# Recognizing Clostridium nicotinate phosphoribosyltransferase

A loop glutamate marks this site on Clostridium nicotinate phosphoribosyltransferase, beside a helix and a strand of alternating tyrosines and lysines.

Target: MVYYKYKKEKLESKFSESKVFLLKIKECIKRNPDGTDDIIDEAMISYFNSFCEFIIDMCETYLVTTENYIPNKSGPEIIELSSDFGFISKQDLKKLQSIVKIRNRYTHDYYQRKLARERIIKICKTELCFLQIFLNISEEKIYLELR

Starting 94-residue minibinder: PSAEVRRIAEEFFDRKGLPYRAYERKNPYDIVSFKVERPQGSYSISIGYHPEQGQYVFFLRIPDEGVFRFIVPGDADLEEVLQEIVDVAEEELQ

The predicted pose of the binder on its target:
């Protein structure tokens, strides 16, 4: 039977890794302030994508650790459900969903890819504090549910 | 089928000689939860069914350690599923 483990030591590794993703995004911005180096911007977008996976994973983890997980939901749906169960404020819900939807457009929508790329770069430059706050709150709330 | 699922699970724990306490959670998908007491520690098994997906979702909670999530087909043999989950729990308590 296939099952998934949400154990404390695995989560510590995930939180540590996600902090690195945000530090790498910050370093990419520092190295490429004018946006003229496409190789650095591609690295930054890769770290951003990894952090979007972390956002969804933490929302799912909260749903699982509170035993409220519903199978076969999309990333934005998982984020919404996590808000319904108190993981994410209603104020933050729309922004987190928008961030993940923009990542999805970049990955899967040929006709919107250029615009999505520009929006990702803007998010990386303007929303790092918001993303760091999400990371810190997620860590606190999930560890409380595991005690 | 909620009463049938609960009956099957209670008979399973009784037959295995596993002392338990059954309880319910306020979640529309939850059927029943069990707190199982062992000399090495305790664990909880929660059983839920999701009609739109046609699937069971089981949770195994081991306090201060973690939660395991099992997605199981709606036509699965519940005794086999419970045996596998108990095997996982007993290994984690070792």
């Amino acid at each position: 039977m296939v099952y998934y483990k949400y154990k404390k030591e695995k989560l510590e590794s995930k939180f540590s890794e996600s902090k690195v993703f945000l530090l790498k995004i910050k370093e990419c911005i520092k190295r490429n302030p004018d946006g003229t180096d496409d190789i650095i911007d591609e690295a930054m977008i890769s770290y951003f994508n990894s952090f979007c996976e972390f956002i969804i994973d933490m929302c799912e983890t909260y749903l699982v650790t509170t035993e409220n997980y519903i199978p076969n939901k999309s990333g934005p749906e998982i984020i919404e459900l996590s808000s319904d169960f108190g993981f994410i404020s209603k104020q933050d819900l729309k922004k987190l969903q928008s961030i993940v939807k923009i990542r999805n457009r970049y990955t899967h929508d040929y006709y919107q890819r250029k615009l999505a790329r520009e929006r990702i770069i803007k998010i990386c430059k303007t929303e790092l504090c918001f993303l760091q706050i999400f990371l810190n709150i997620s860590e606190e709330k999930i560890y409380l549910e595991l005690r | 089928p909620s009463a049938e699922v609960r009956r099957i699970a209670e008979e399973f724990f009784d037959r295995k000689g596993l002392p338990y306490r059954a309880y319910e959670r306020k979640n529309p998908y939850d059927i029943v939860s069990f707190k199982v007491e062992r000399p090495q520690g305790s664990y909880s098994i929660s059983i839920g069914y999701h009609p739109e997906q046609g699937q069971y979702v089981f949770f195994l909670r081991i306090p201060d350690e973690g939660v395991f999530r099992f997605i199981v087909p709606g036509d699965a043999d519940l005794e086999e599923v419970l045996q596998e989950i108990v095997d996982v729990a007993e290994e984690e308590l070792q």

Every structure and every effect on binding described here is computed, not measured.

The binder surrounds that glutamate, target Glu67, with Arg25, Ser46, Phe59 and Arg61. Its fifth strand pairs with the target's strand through Glu65, Val67 and Arg69. Each design alters the parent, the best binder so far. Residues belong to the binder unless assigned to the target.

## Phe59Glu, Arg61His, Val67Asn, Glu84Phe

With glutamate, histidine, asparagine and phenylalanine in place of Phe59, Arg61, Val67 and Glu84, predicted binding falls far below the parent's. No reliable pose emerges. Phe59 and Val67 normally cover target Val64, which polar replacements probably suit poorly.

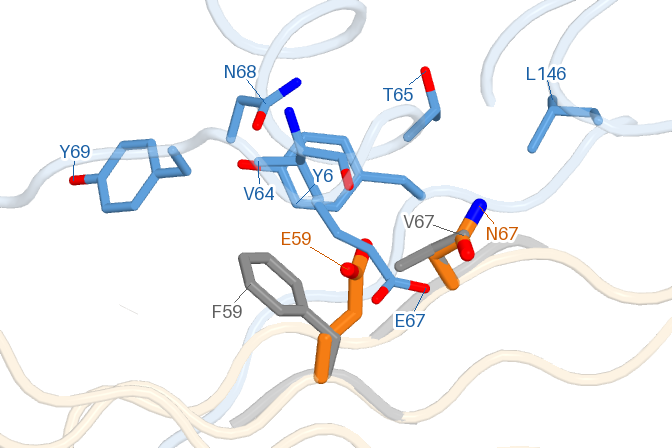
Val67Asn and Phe59Glu overlaid on the parent's pose near target Val64 and Glu67, with old side chains gray, new ones orange and target residues blue. Dashes in these pictures mark polar contacts in a single prediction; the text goes by what most predictions agree on, which may be fewer bonds.

## Phe59Leu, Arg61Val, Arg69Ile, Glu92Val

This design has leucine, valine, isoleucine and valine in place of Phe59, Arg61, Arg69 and Glu92. Its modelled binding is judged far worse. Salt bridges to target Glu67, Glu60 and Lys7 vanish, and Leu59 misses target Val64 and Tyr69. The new nonpolar contacts apparently cannot compensate.

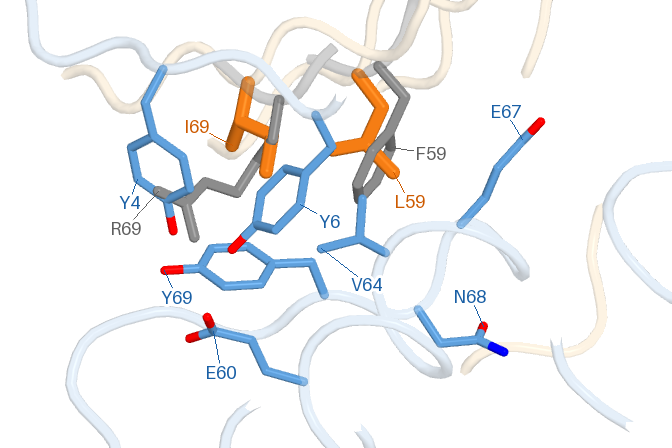
Arg69Ile and Phe59Leu near target Glu60, Val64 and Tyr69.

## Arg25Lys, Ser46Asp, Arg61His, Ile71Val

Putting lysine, aspartate, histidine and valine in place of Arg25, Ser46, Arg61 and Ile71 strongly disfavors predicted binding. Lys25 keeps a salt bridge to target Glu67, but His61 trades its bridge for a hydrogen bond. Asp46 brings a negative charge beside that glutamate, probably repelling it.

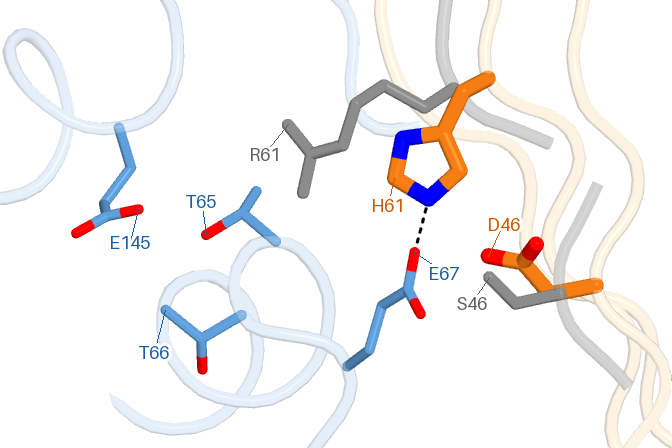
Arg61His and Ser46Asp around target Glu67.

## Ala3Ser, Ser46Thr

Relative to the parent, serine and threonine in place of Ala3 and Ser46 leave the computed association about the same. Position 3 makes no steady contact, and threonine preserves the third strand's hydrogen bond to target Glu67. Neither swap is kept.

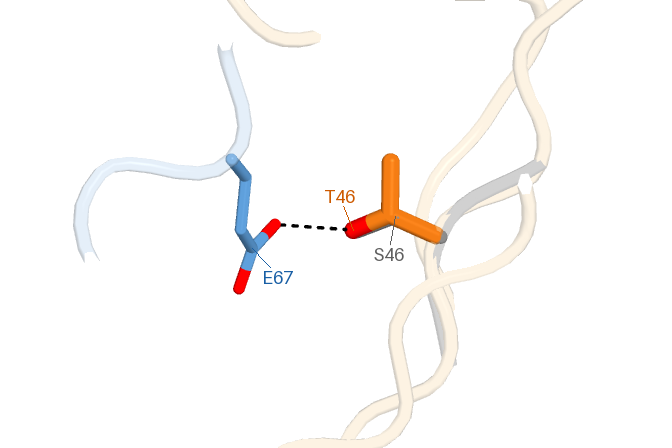
Ser46Thr beside target Glu67.

## Arg25Phe, Asp64Gln, Val67Ile, Val81Tyr

Introducing phenylalanine, glutamine, isoleucine and tyrosine in place of Arg25, Asp64, Val67 and Val81 decreases predicted affinity. Positions 67 and 81 keep their packing, so the likelier costs lie in loops: Arg25's lost salt bridge to target Glu67 and Asp64's lost backbone bond to target Leu146.

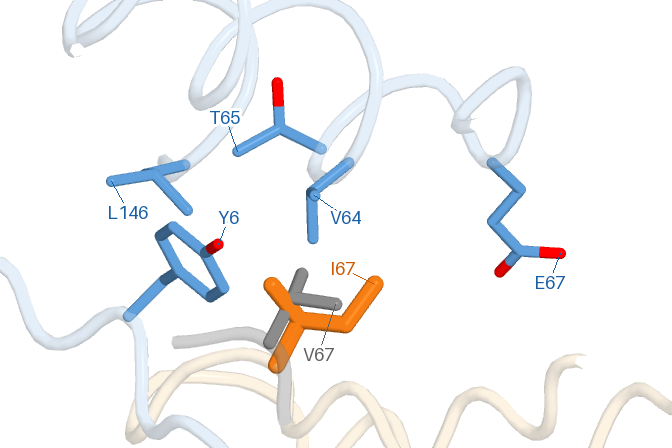
Val67Ile near target Tyr6, Val64 and Thr65.

## Arg38Leu, Asp87Glu

With leucine and glutamate in place of Arg38 and Asp87, predicted binding surpasses the parent's. Neither position, in the second strand and second helix respectively, steadily touches the target. Elsewhere Asp64 gains contact with target Arg147 and Arg69 with target Tyr4, but contacts do not clearly explain the gain. This design becomes the parent.

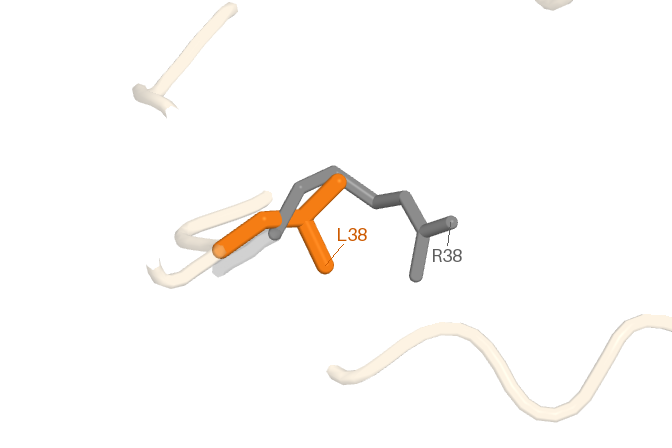
Arg38Leu, with no target residue close enough to draw.

## Asp64Leu, Glu65Gln, Phe68Tyr, Glu92Lys

The design with leucine, glutamine, tyrosine and lysine in place of Asp64, Glu65, Phe68 and Glu92 greatly underperforms the parent in predicted binding. Backbone bonds to target Lys8 and Leu146 disappear, as does the salt bridge to target Lys7, while Lys92 approaches target Lys5. Removing three acids probably suits this lysine-rich strand poorly.

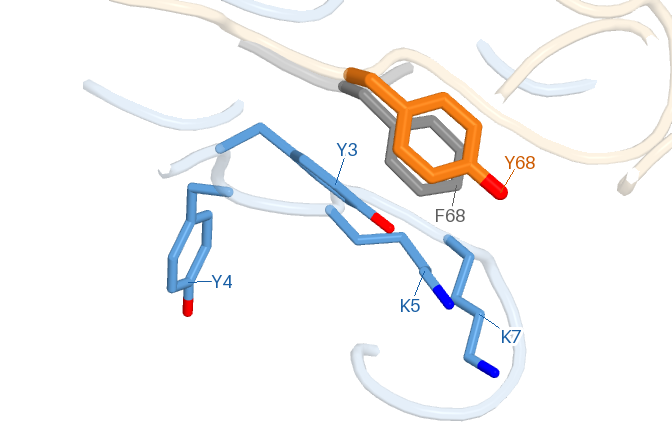
Phe68Tyr near target Tyr3, Lys5 and Lys7.

## Tyr29Met, Asp64Gln, Val72Trp, Val88Ile

Methionine, glutamine, tryptophan and isoleucine stand in place of Tyr29, Asp64, Val72 and Val88. Modelled binding is judged worse. All three hydrophobic newcomers touch the target, but Gln64 releases target Lys8, Leu146 and Arg147. Arg25 also loses its salt bridge to target Glu67, and either loss could contribute.

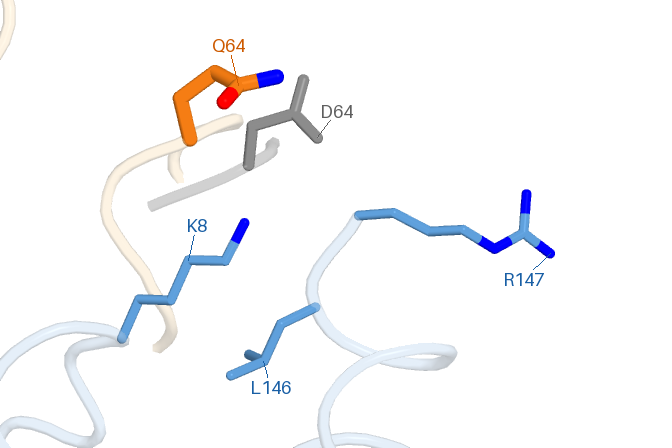
Asp64Gln near target Lys8, Leu146 and Arg147.

## Gly66Leu, Val67Glu

Within the fifth strand, leucine and glutamate in place of Gly66 and Val67 strongly disfavor predicted binding. The binder cannot be placed with confidence. Leucine may crowd the paired strands, and glutamate would put a charge where valine rests against target Val64 and Thr65.

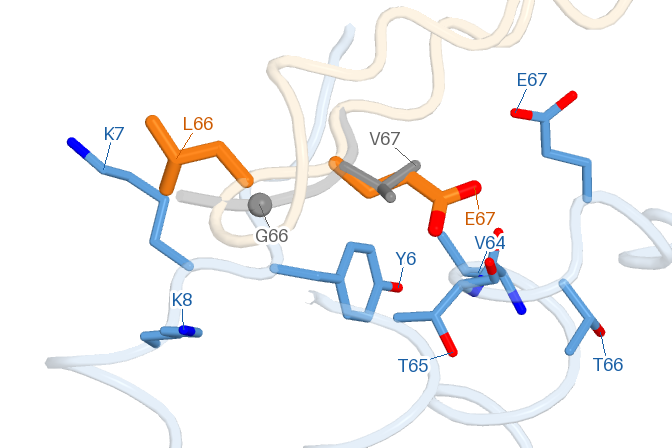
Val67Glu and Gly66Leu overlaid on the parent's pose near target Tyr6, Val64 and Thr65.

## Asn27Asp, Arg61His, Ile85Val, Glu92Phe

Relative to the parent, aspartate, histidine, valine and phenylalanine in place of Asn27, Arg61, Ile85 and Glu92 greatly weaken the computed association. The pose is uncertain, but removing salt-bridge partners of target Glu67 and Lys7 is a plausible cause.

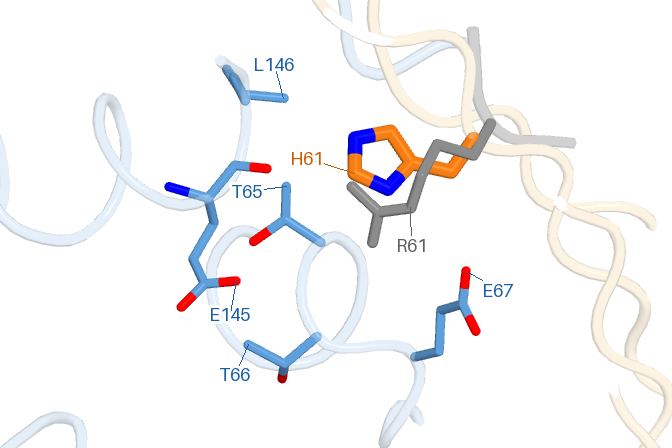
Arg61His near target Thr65, Glu67 and Glu145.

## Gly66Ser, Arg69Asp, Phe70Lys, Ile71Thr

Introducing serine, aspartate, lysine and threonine in place of Gly66, Arg69, Phe70 and Ile71 sharply decreases predicted affinity. No dependable complex results. Aspartate would face target Glu60 with a like charge, and lysine removes the ring that covers target Met1 and Tyr3.

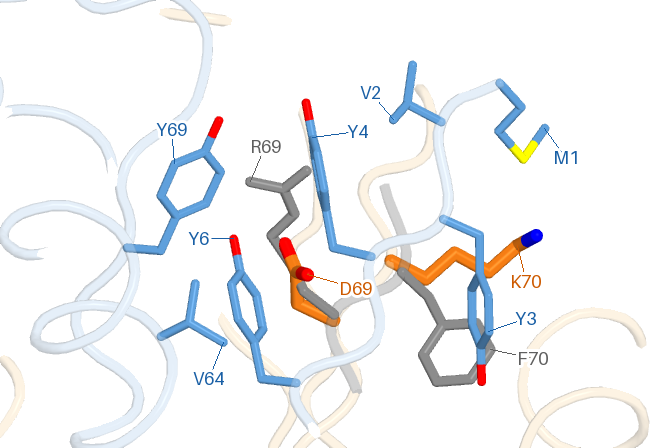
Arg69Asp and Phe70Lys near target Met1, Tyr3 and Tyr69.

## Gln53Ile, Val67Trp

With isoleucine and tryptophan in place of Gln53 and Val67, predicted binding trails the parent's. Ile53 still meets target Pro71. Trp67 keeps the strand pairing but leaves target Val64 for target Glu145 and Leu146. Its bulk may displace Arg61, which loses its bonds to target Thr65 and Glu67.

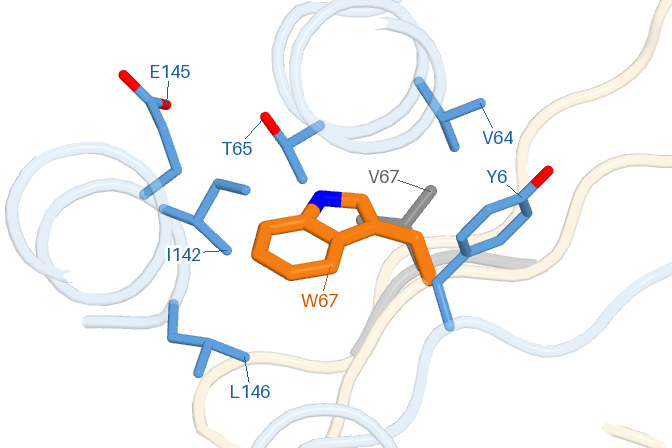
Val67Trp near target Tyr6, Glu145 and Leu146.

## Tyr29Met, Gln53Tyr, Arg69Thr, Val72Met

The design with methionine, tyrosine, threonine and methionine in place of Tyr29, Gln53, Arg69 and Val72 greatly underperforms the parent in modelled binding. Thr69 retains the backbone pairing but loses arginine's bonds to target Tyr6, Glu60 and Tyr69, while Met29 leaves target Ile70. Tyr53's new hydrogen bond to target Lys73 seems insufficient compensation.

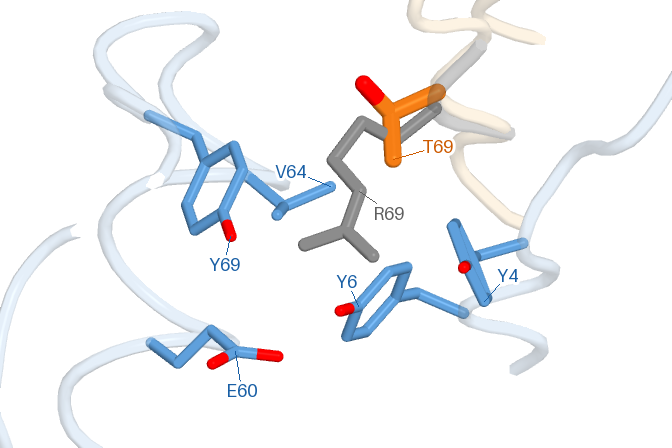
Arg69Thr near target Tyr6, Glu60 and Tyr69.

## Pro1Met, Ser46Thr, Glu65Tyr, Ile71Val

Methionine, threonine, tyrosine and valine stand in place of Pro1, Ser46, Glu65 and Ile71. Predicted binding is judged better. Tyr65 keeps the backbone bond to target Lys8 and adds packing and a hydrogen bond with target Lys7, whose long hydrocarbon stem can accommodate a ring.

Val71 exchanges a backbone bond with target Val2 for contact with target Pro71, and Glu92 gains a salt bridge to target Lys5. Contacts at positions 1 and 46 are unchanged. Tyr65 is a plausible contributor, though no swap is isolated. All four pass into the new parent.

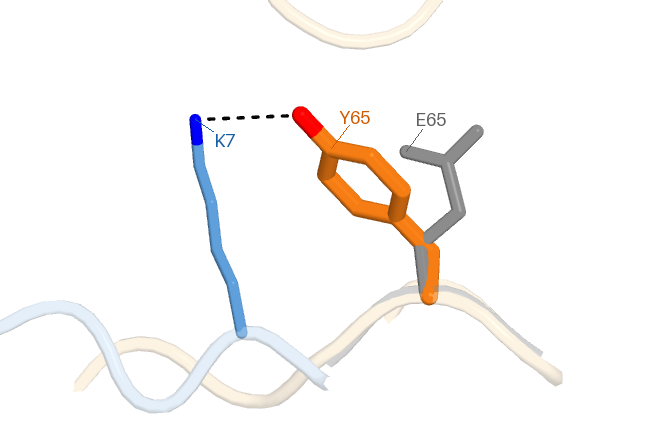
Glu65Tyr beside target Lys7.

## Val71Ile, Glu92Arg

Isoleucine and arginine in place of Val71 and Glu92 strongly disfavor predicted binding. Ile71 only grazes target Pro71. On the second helix, Arg92 forfeits salt bridges to target Lys5 and Lys7 and brings positive charge near the former, making charge reversal the likelier cause.

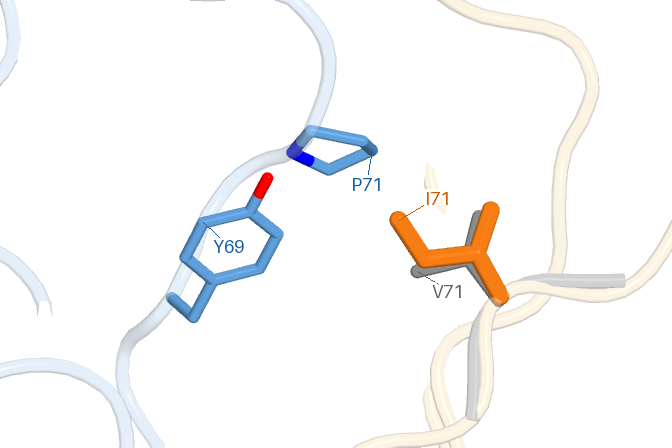
Val71Ile near target Tyr69 and Pro71.

## Tyr29Phe, Ser44Thr, Tyr65Arg, Phe70Tyr

Relative to the parent, phenylalanine, threonine, arginine and tyrosine in place of Tyr29, Ser44, Tyr65 and Phe70 greatly weaken the computed association. The rings at 29 and 70 keep their partners, and position 44 has none. Arg65 probably repels target Lys7, and Arg69 loses its hydrogen bond to target Tyr6.

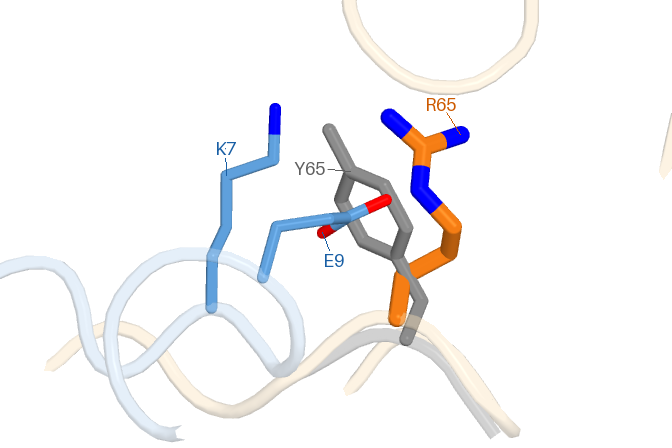
Tyr65Arg near target Lys7 and Glu9.

## Tyr65Asp, Val71Ile

Introducing aspartate and isoleucine in place of Tyr65 and Val71 decreases predicted affinity. Asp65 forms a salt bridge to target Lys7, but that lysine loses the packing of both Tyr65 and Phe68. Aromatic cover may matter more than another charge pair, although position 71 also shifts from target Pro71 to target Tyr69.

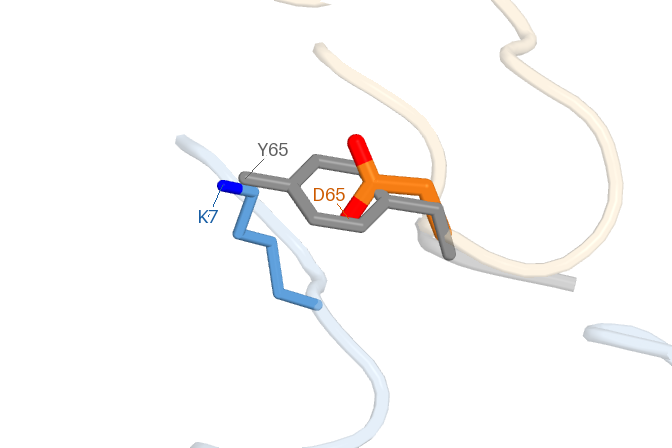
Tyr65Asp beside target Lys7.

## What the target wants

The best design carries Met1, Leu38, Thr46, Tyr65, Val71 and Glu87. Its interface is confidently modelled, and it is predicted to bind better than the start.

Its sequence: MSAEVRRIAEEFFDRKGLPYRAYERKNPYDIVSFKVELPQGSYSITIGYHPEQGQYVFFLRIPDYGVFRFVVPGDADLEEVLQEIVEVAEEELQ

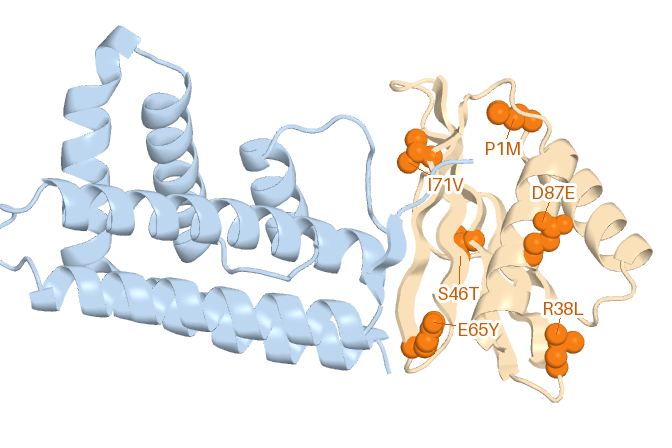
The final complex, target pale blue and binder pale orange, with side chains that differ from the start as orange spheres.

The predictions favor a paired fifth strand bearing tyrosine at 65, compact valine at 67 and arginine at 69, which reaches target Glu60 and two tyrosines. Rings at 68 and 70 cover the target's N-terminal segment. Around target Glu67, they favor arginines at 25 and 61, a small hydroxyl at 46 and phenylalanine at 59. Asp64 and Glu92 complement the target's lysines.

Since swaps come in groups, these preferences are inferences. The predictions argue against like charges beside target Glu60, Glu67, Lys5 or Lys7, polar or bulky side chains at binder position 67, and shorter replacements for Arg61 or Arg69.